# Nanobody variants against SUFU

The target is Suppressor of fused protein (SUFU) from Planctomycetia.

Target sequence: MAGADASAVVRRHLRWFFAGHAYRARQWTLGPAAEELPRLRVAEFAPGPRTGLWVYATVGAWEARDDPRLEFLIAAPERDPRHVELVTMAAWYHGRRGLGAGHTLPIGEPWLPGSSCDYFLVSLPYPFGPELEVCNLRDGHLHFLWLLPITAAEREFKVREGVEALEQRFDASALEYWVPDRASVV

Starting nanobody (VHH), numbered sequentially: EVQLAESGGGLVEPGGSLRLSCAASGRTSSIQSMGWGRQAPGKQRELVATIGPVGSTYYVDSVKGRFTISRDNAKNTVYLQMNSLKPEDTAVYYCNALTVRFREYAKQSWGQGTQVTVSS

All structures and binding outcomes here are computational predictions, and none has been measured.

## 1. V100I/R103E

In the binder's CDR3, V100 rests on target W178, while R103 forms salt bridges with target E164, E167 and D171. What V100I/R103E is predicted to do to binding is weaken it, so the starting design remains the incumbent, the best so far.

The pose shifts, I100 settles against target Y126, P127, W146 and Y177, and the salt bridges at 103 disappear. Placing a carboxylate beside an acidic helix is the likely cost, although neither edit is tested alone.

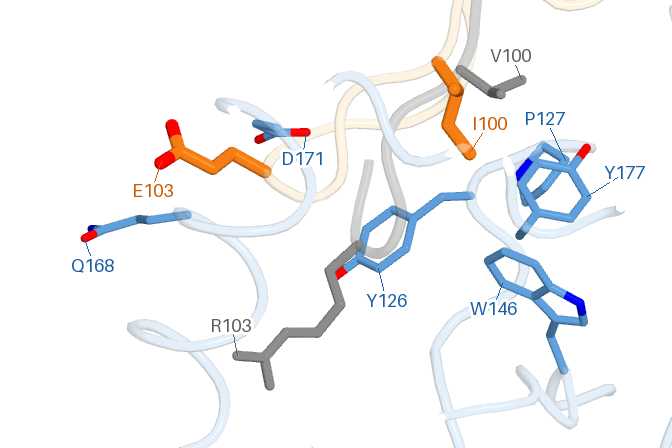
V100I/R103E near target Y126, P127, W146, Q168, D171 and Y177, with the old binder overlaid on the new pose; old side chains are gray, new ones orange and target residues blue. Throughout, dashed lines are the polar contacts of just the one model drawn; the text follows the consensus of the predictions, so the two can differ.

## 2. Q32H

Binder Q32, in CDR1, hydrogen-bonds to target T51 and the G52 backbone and touches L53 and W178. Relative to the incumbent, Q32H gives a better predicted binder and is carried forward.

H32 hydrogen-bonds to target Y177 and lies against Y177 and W178. Its polar ring may suit these aromatics, but the pose also shifts, adding a hydrogen bond from binder S56 to the target G52 backbone.

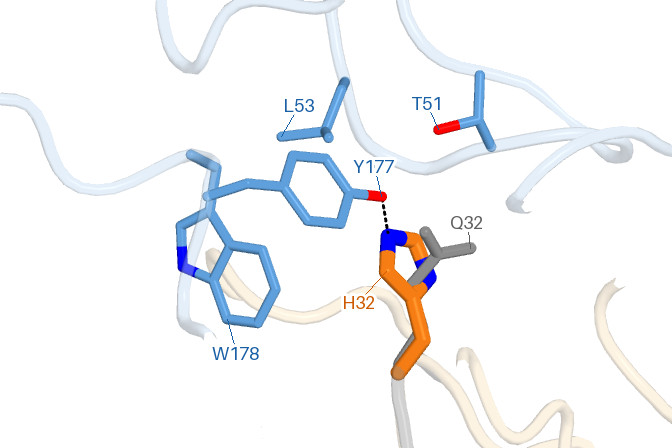
Q32H near target T51, L53, Y177 and W178, with the old binder overlaid on the new pose.

## 3. Y58T

Binder Y58, in CDR2, lies across target G48 and P49. The Y58T variant is predicted to bind far more weakly than the incumbent.

T58 reaches only target G48. The short side chain probably cannot replace an aromatic face against proline.

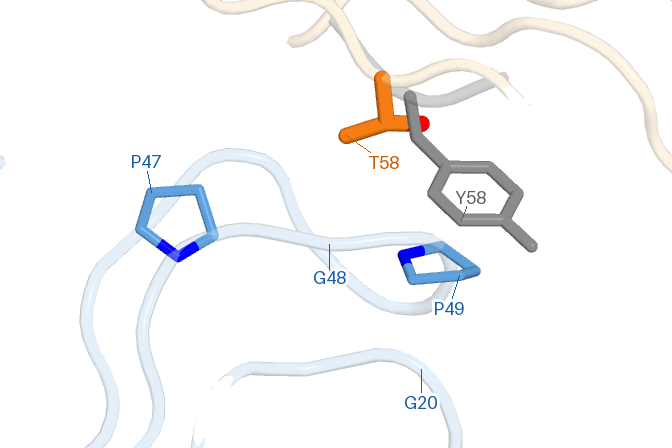
Y58T near target G20, P47, G48 and P49.

## 4. Y58W

The same tyrosine over target G48 and P49 becomes tryptophan. The computed verdict on Y58W is an improved binder, which becomes the incumbent.

W58 keeps the same partners. Its broader ring plausibly covers this glycine–proline stretch more fully, consistent with the loss seen for threonine.

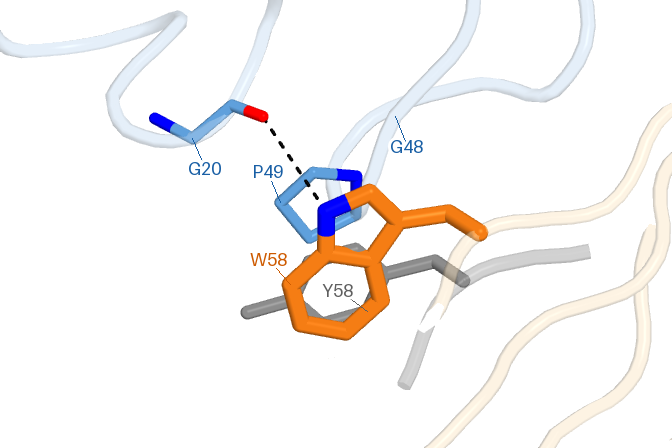
Y58W near target G20, G48 and P49.

## 5. G52T/F102W/R103K

Binder G52, in CDR2, grazes the target's own G52. In CDR3, F102 occupies a pocket of target Y126, W146, L148, E167, F170 and L175, and R103 pairs with target E164. G52T/F102W/R103K yields a far worse predicted binder.

No reliable pose emerges. Tryptophan may overfill the pocket, but the three effects cannot be separated.

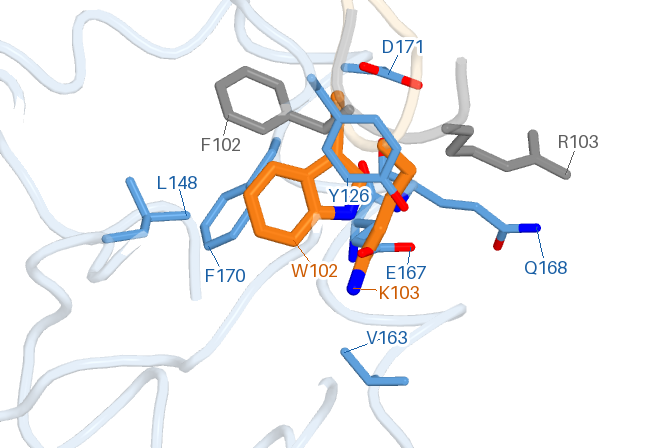
F102W/R103K, overlaid on the earlier design's pose, near target Y126, L148, E167, F170 and D171.

## 6. H32Y/T50P/F102M

Binder H32 contacts target Y177 and W178, T50 in CDR2 skims target G48 and P49, and F102 fills its pocket. Should H32Y/T50P/F102M be adopted, the target is expected to be held far more weakly.

Y32 gains a hydrogen bond to target T51, but M102 loses target Y126, L148 and E167 while reaching Y177. Binder P53 and V54 both leave target L53. Poorer pocket filling or distortion of CDR2 by proline could be responsible.

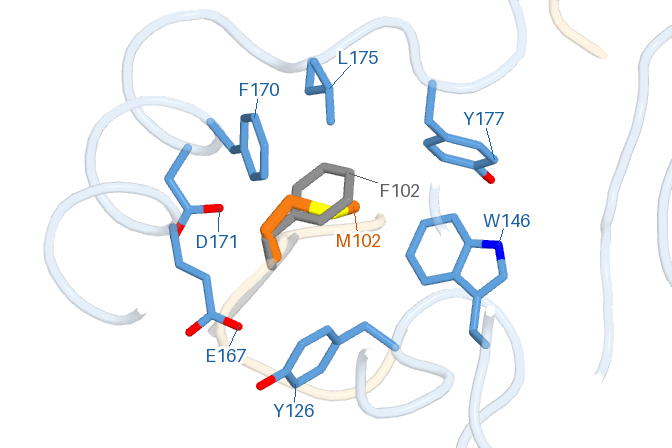
F102M near target Y126, W146, E167, F170, L175 and Y177.

## 7. S29I

Binder S29, in CDR1, makes only glancing contact with target A174. The predicted effect of S29I is to weaken binding greatly.

I29 stays peripheral, and binder V54 loses target L53. These small changes do not explain so large a drop.

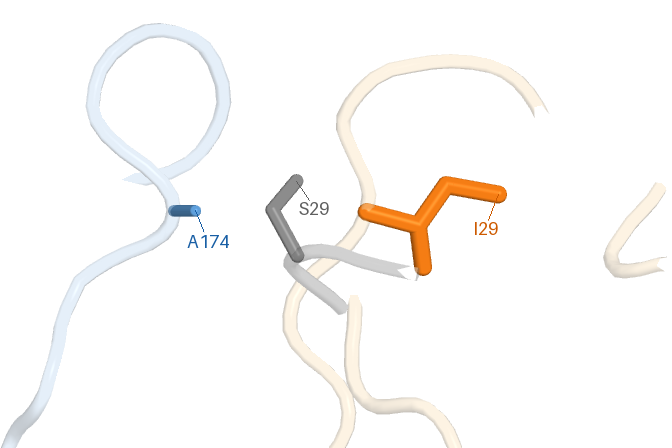
S29I beside target A174.

## 8. S29L

The same serine beside target A174 becomes leucine. Relative to the incumbent, S29L makes a poorer predicted binder, though by less than isoleucine.

L29 gains no real contact, while binder H32 trades its packing on target Y177 and W178 for a hydrogen bond to T51. Both variants suggest that hydrophobic bulk here disturbs the binder's fit without adding grip.

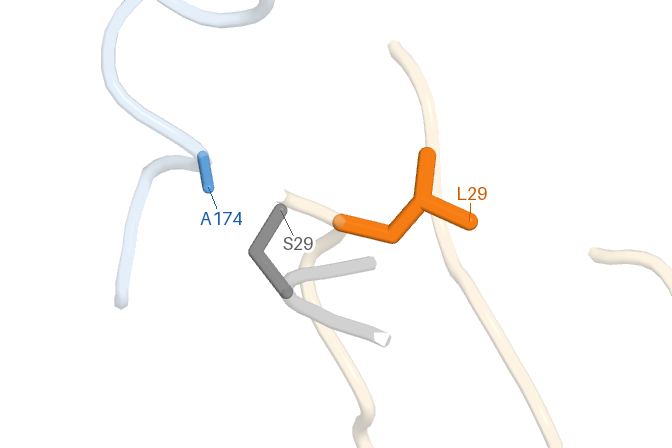
S29L beside target A174.

## 9. T50A/S56V/Y105N

In CDR2, binder T50 skims target G48 and P49, while S56 touches target P47 and hydrogen-bonds to the G52 backbone. In CDR3, Y105 covers target P125, Y126, G129 and P130 and hydrogen-bonds to E133. The T50A/S56V/Y105N variant is modelled as far weaker than the incumbent.

Its placement on the target is uncertain. Losing the tyrosine's broad contact is one plausible cause.

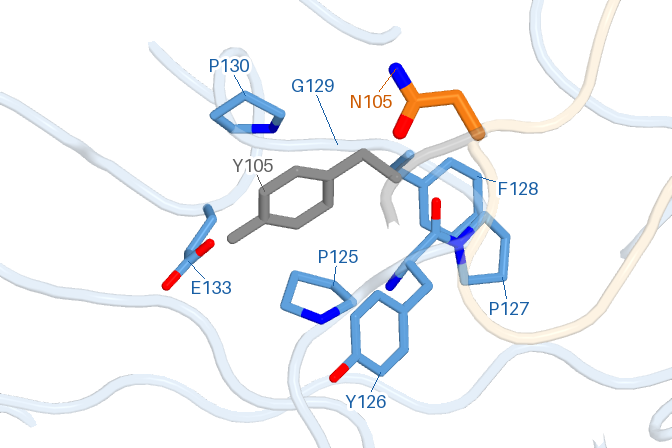
Y105N near target P125, Y126, G129, P130 and E133.

## 10. W58L/F102L/R103L

Binder W58 covers target G48 and P49, F102 sits in the pocket, and R103 pairs with target E164. The computed verdict on W58L/F102L/R103L is a severely impaired binder.

The complex has no dependable pose. Two aromatic rings and a complementary charge vanish together, and any of these losses could matter.

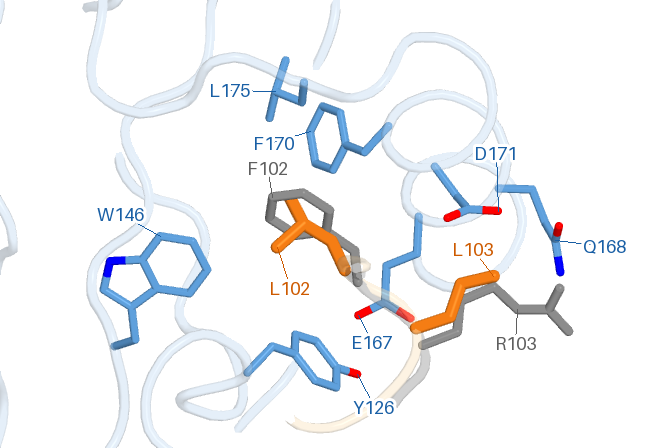
F102L/R103L near target Y126, W146, E167, Q168, F170 and D171.

## 11. E104L

Binder E104, in CDR3, only brushes target Y126. E104L gives a worse predicted binder.

L104 is equally marginal, so contacts offer no explanation. Leucine may simply be too exposed to help.

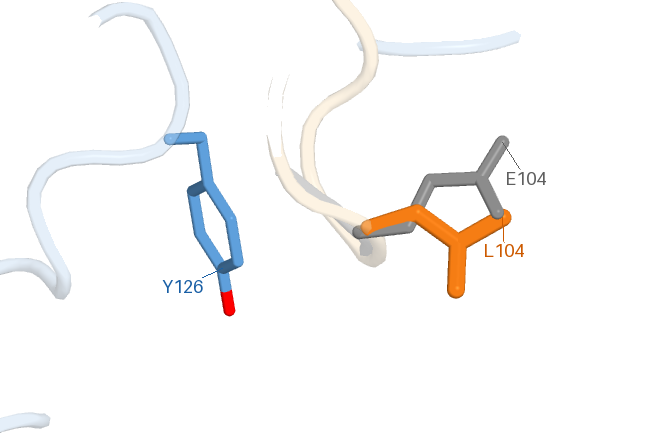
E104L beside target Y126.

## 12. S56L/F102I

Binder S56 touches target P47 and hydrogen-bonds to the G52 backbone. F102 fills the pocket, its backbone hydrogen-bonded to target D171. With S56L/F102I adopted, the target is expected to be held more tightly, and both edits enter the incumbent.

Both hydrogen bonds disappear. L56 still meets target P47, and I102 keeps every pocket partner except L148. Better nonpolar fit may compensate, although neither edit can be credited alone.

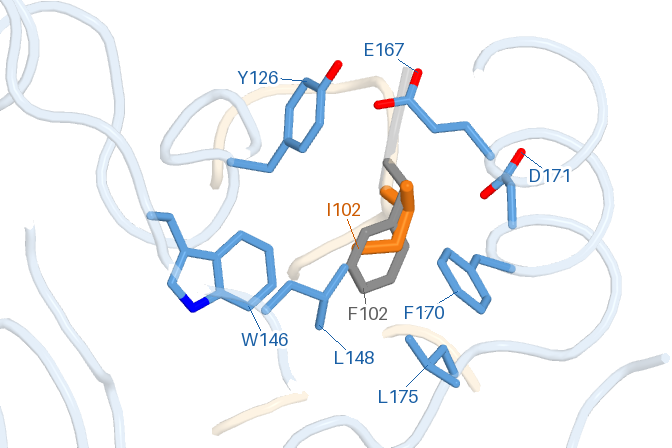
F102I among target Y126, W146, L148, E167, F170, D171 and L175.

## 13. H32R/I102F/Y105L

Binder H32 now touches target L53 and hydrogen-bonds to Y177. I102 holds the pocket, and Y105 lies along the target loop around P130. H32R/I102F/Y105L is predicted to weaken binding sharply.

No trustworthy pose is found. Since phenylalanine served at 102 in earlier incumbents, R32 and L105 are the likelier causes.

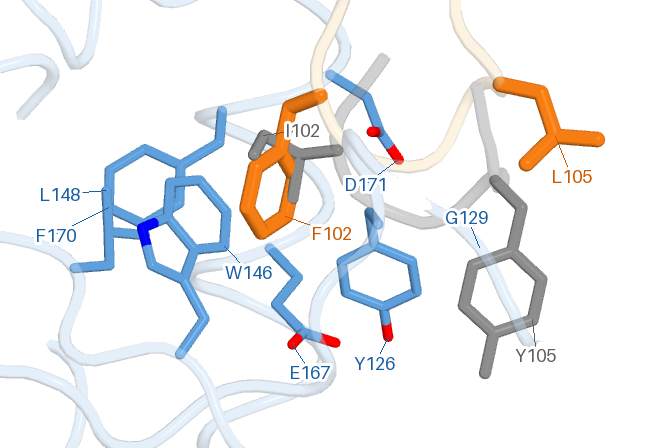
I102F/Y105L near target Y126, G129, W146, E167 and F170.

## 14. S29A/H32E/A106P

Binder S29 grazes target A174, and H32 contacts target L53 and Y177. In CDR3, A106 touches target P127 and shares a backbone hydrogen bond with Y126. Relative to the incumbent, S29A/H32E/A106P makes a better predicted binder, and all three edits are retained.

A29 remains peripheral. E32 hydrogen-bonds to target T51 and the G52 backbone, which binder S33 now also engages. P106 gives up the backbone bond but spreads over target P127, F128 and G129. The polar network and a stiffer CDR3 may both contribute.

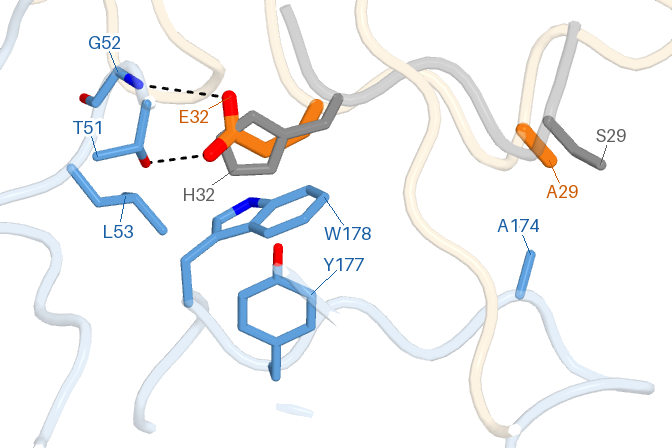
S29A/H32E near target T51, G52, L53, A174, Y177 and W178.

## 15. P53W/L98S/E104M

Binder P53, in CDR2, nestles against target G52, L53 and W178. In CDR3, L98 skims target R50 and T51, and E104 sits near the like-charged target D171. The P53W/L98S/E104M variant is predicted to be far weaker than the incumbent.

W53 keeps only target W178, and S98 has no consistent partner. Binder S33 loses its hydrogen bond, and R103 its salt bridge to target E167. These losses apparently outweigh any relief of repulsion by M104.

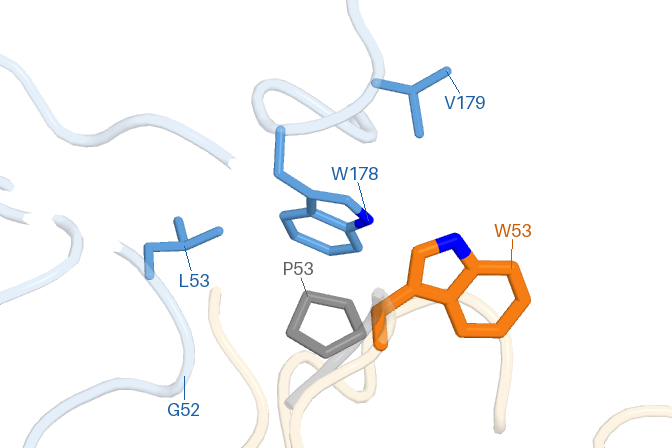
P53W near target G52, L53, W178 and V179.

## What the predictions favor

The best design is variant 14, which carries S29A/Q32E/S56L/Y58W/F102I/A106P. Its interface is confidently modelled, and it is predicted to bind far better than the starting nanobody.

Final sequence: EVQLAESGGGLVEPGGSLRLSCAASGRTASIESMGWGRQAPGKQRELVATIGPVGLTWYVDSVKGRFTISRDNAKNTVYLQMNSLKPEDTAVYYCNALTVRIREYPKQSWGQGTQVTVSS

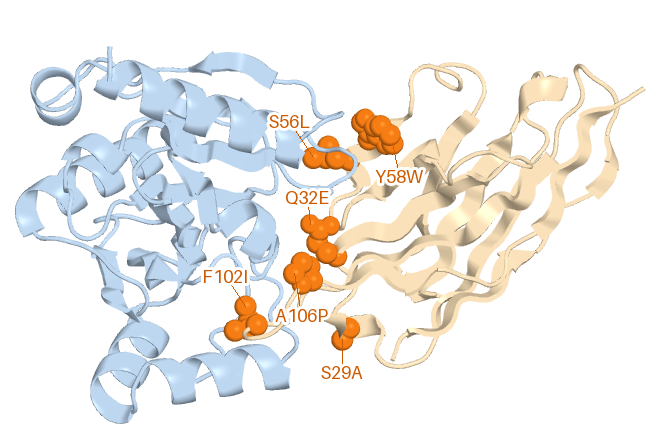
The final complex, with the target pale blue, the binder pale orange and side chains that differ from the start as orange spheres.

In CDR3, the predictions favor isoleucine or phenylalanine at 102, in the target's Y126/W146/F170 pocket. Binder R103 and R101 meet the acidic target residues E164, E167 and D171, while Y105 and P106 cover the target's P127–P130 loop. Every replacement of R103 or Y105 fares worse, though always alongside other edits.

In CDR2, the predictions favor a large aromatic at 58 over target G48 and P49, a preference supported by single edits. The best design also keeps compact P53 against target L53 and W178, with L56 on target P47. In CDR1, position 32 suits a hydrogen-bonding side chain, either histidine toward target Y177 or glutamate toward target T51 and G52.

The predictions argue against shrinking binder position 58, placing bulky hydrophobic residues at the peripheral positions 29 and 104 and, less certainly, removing the positive charge at 103.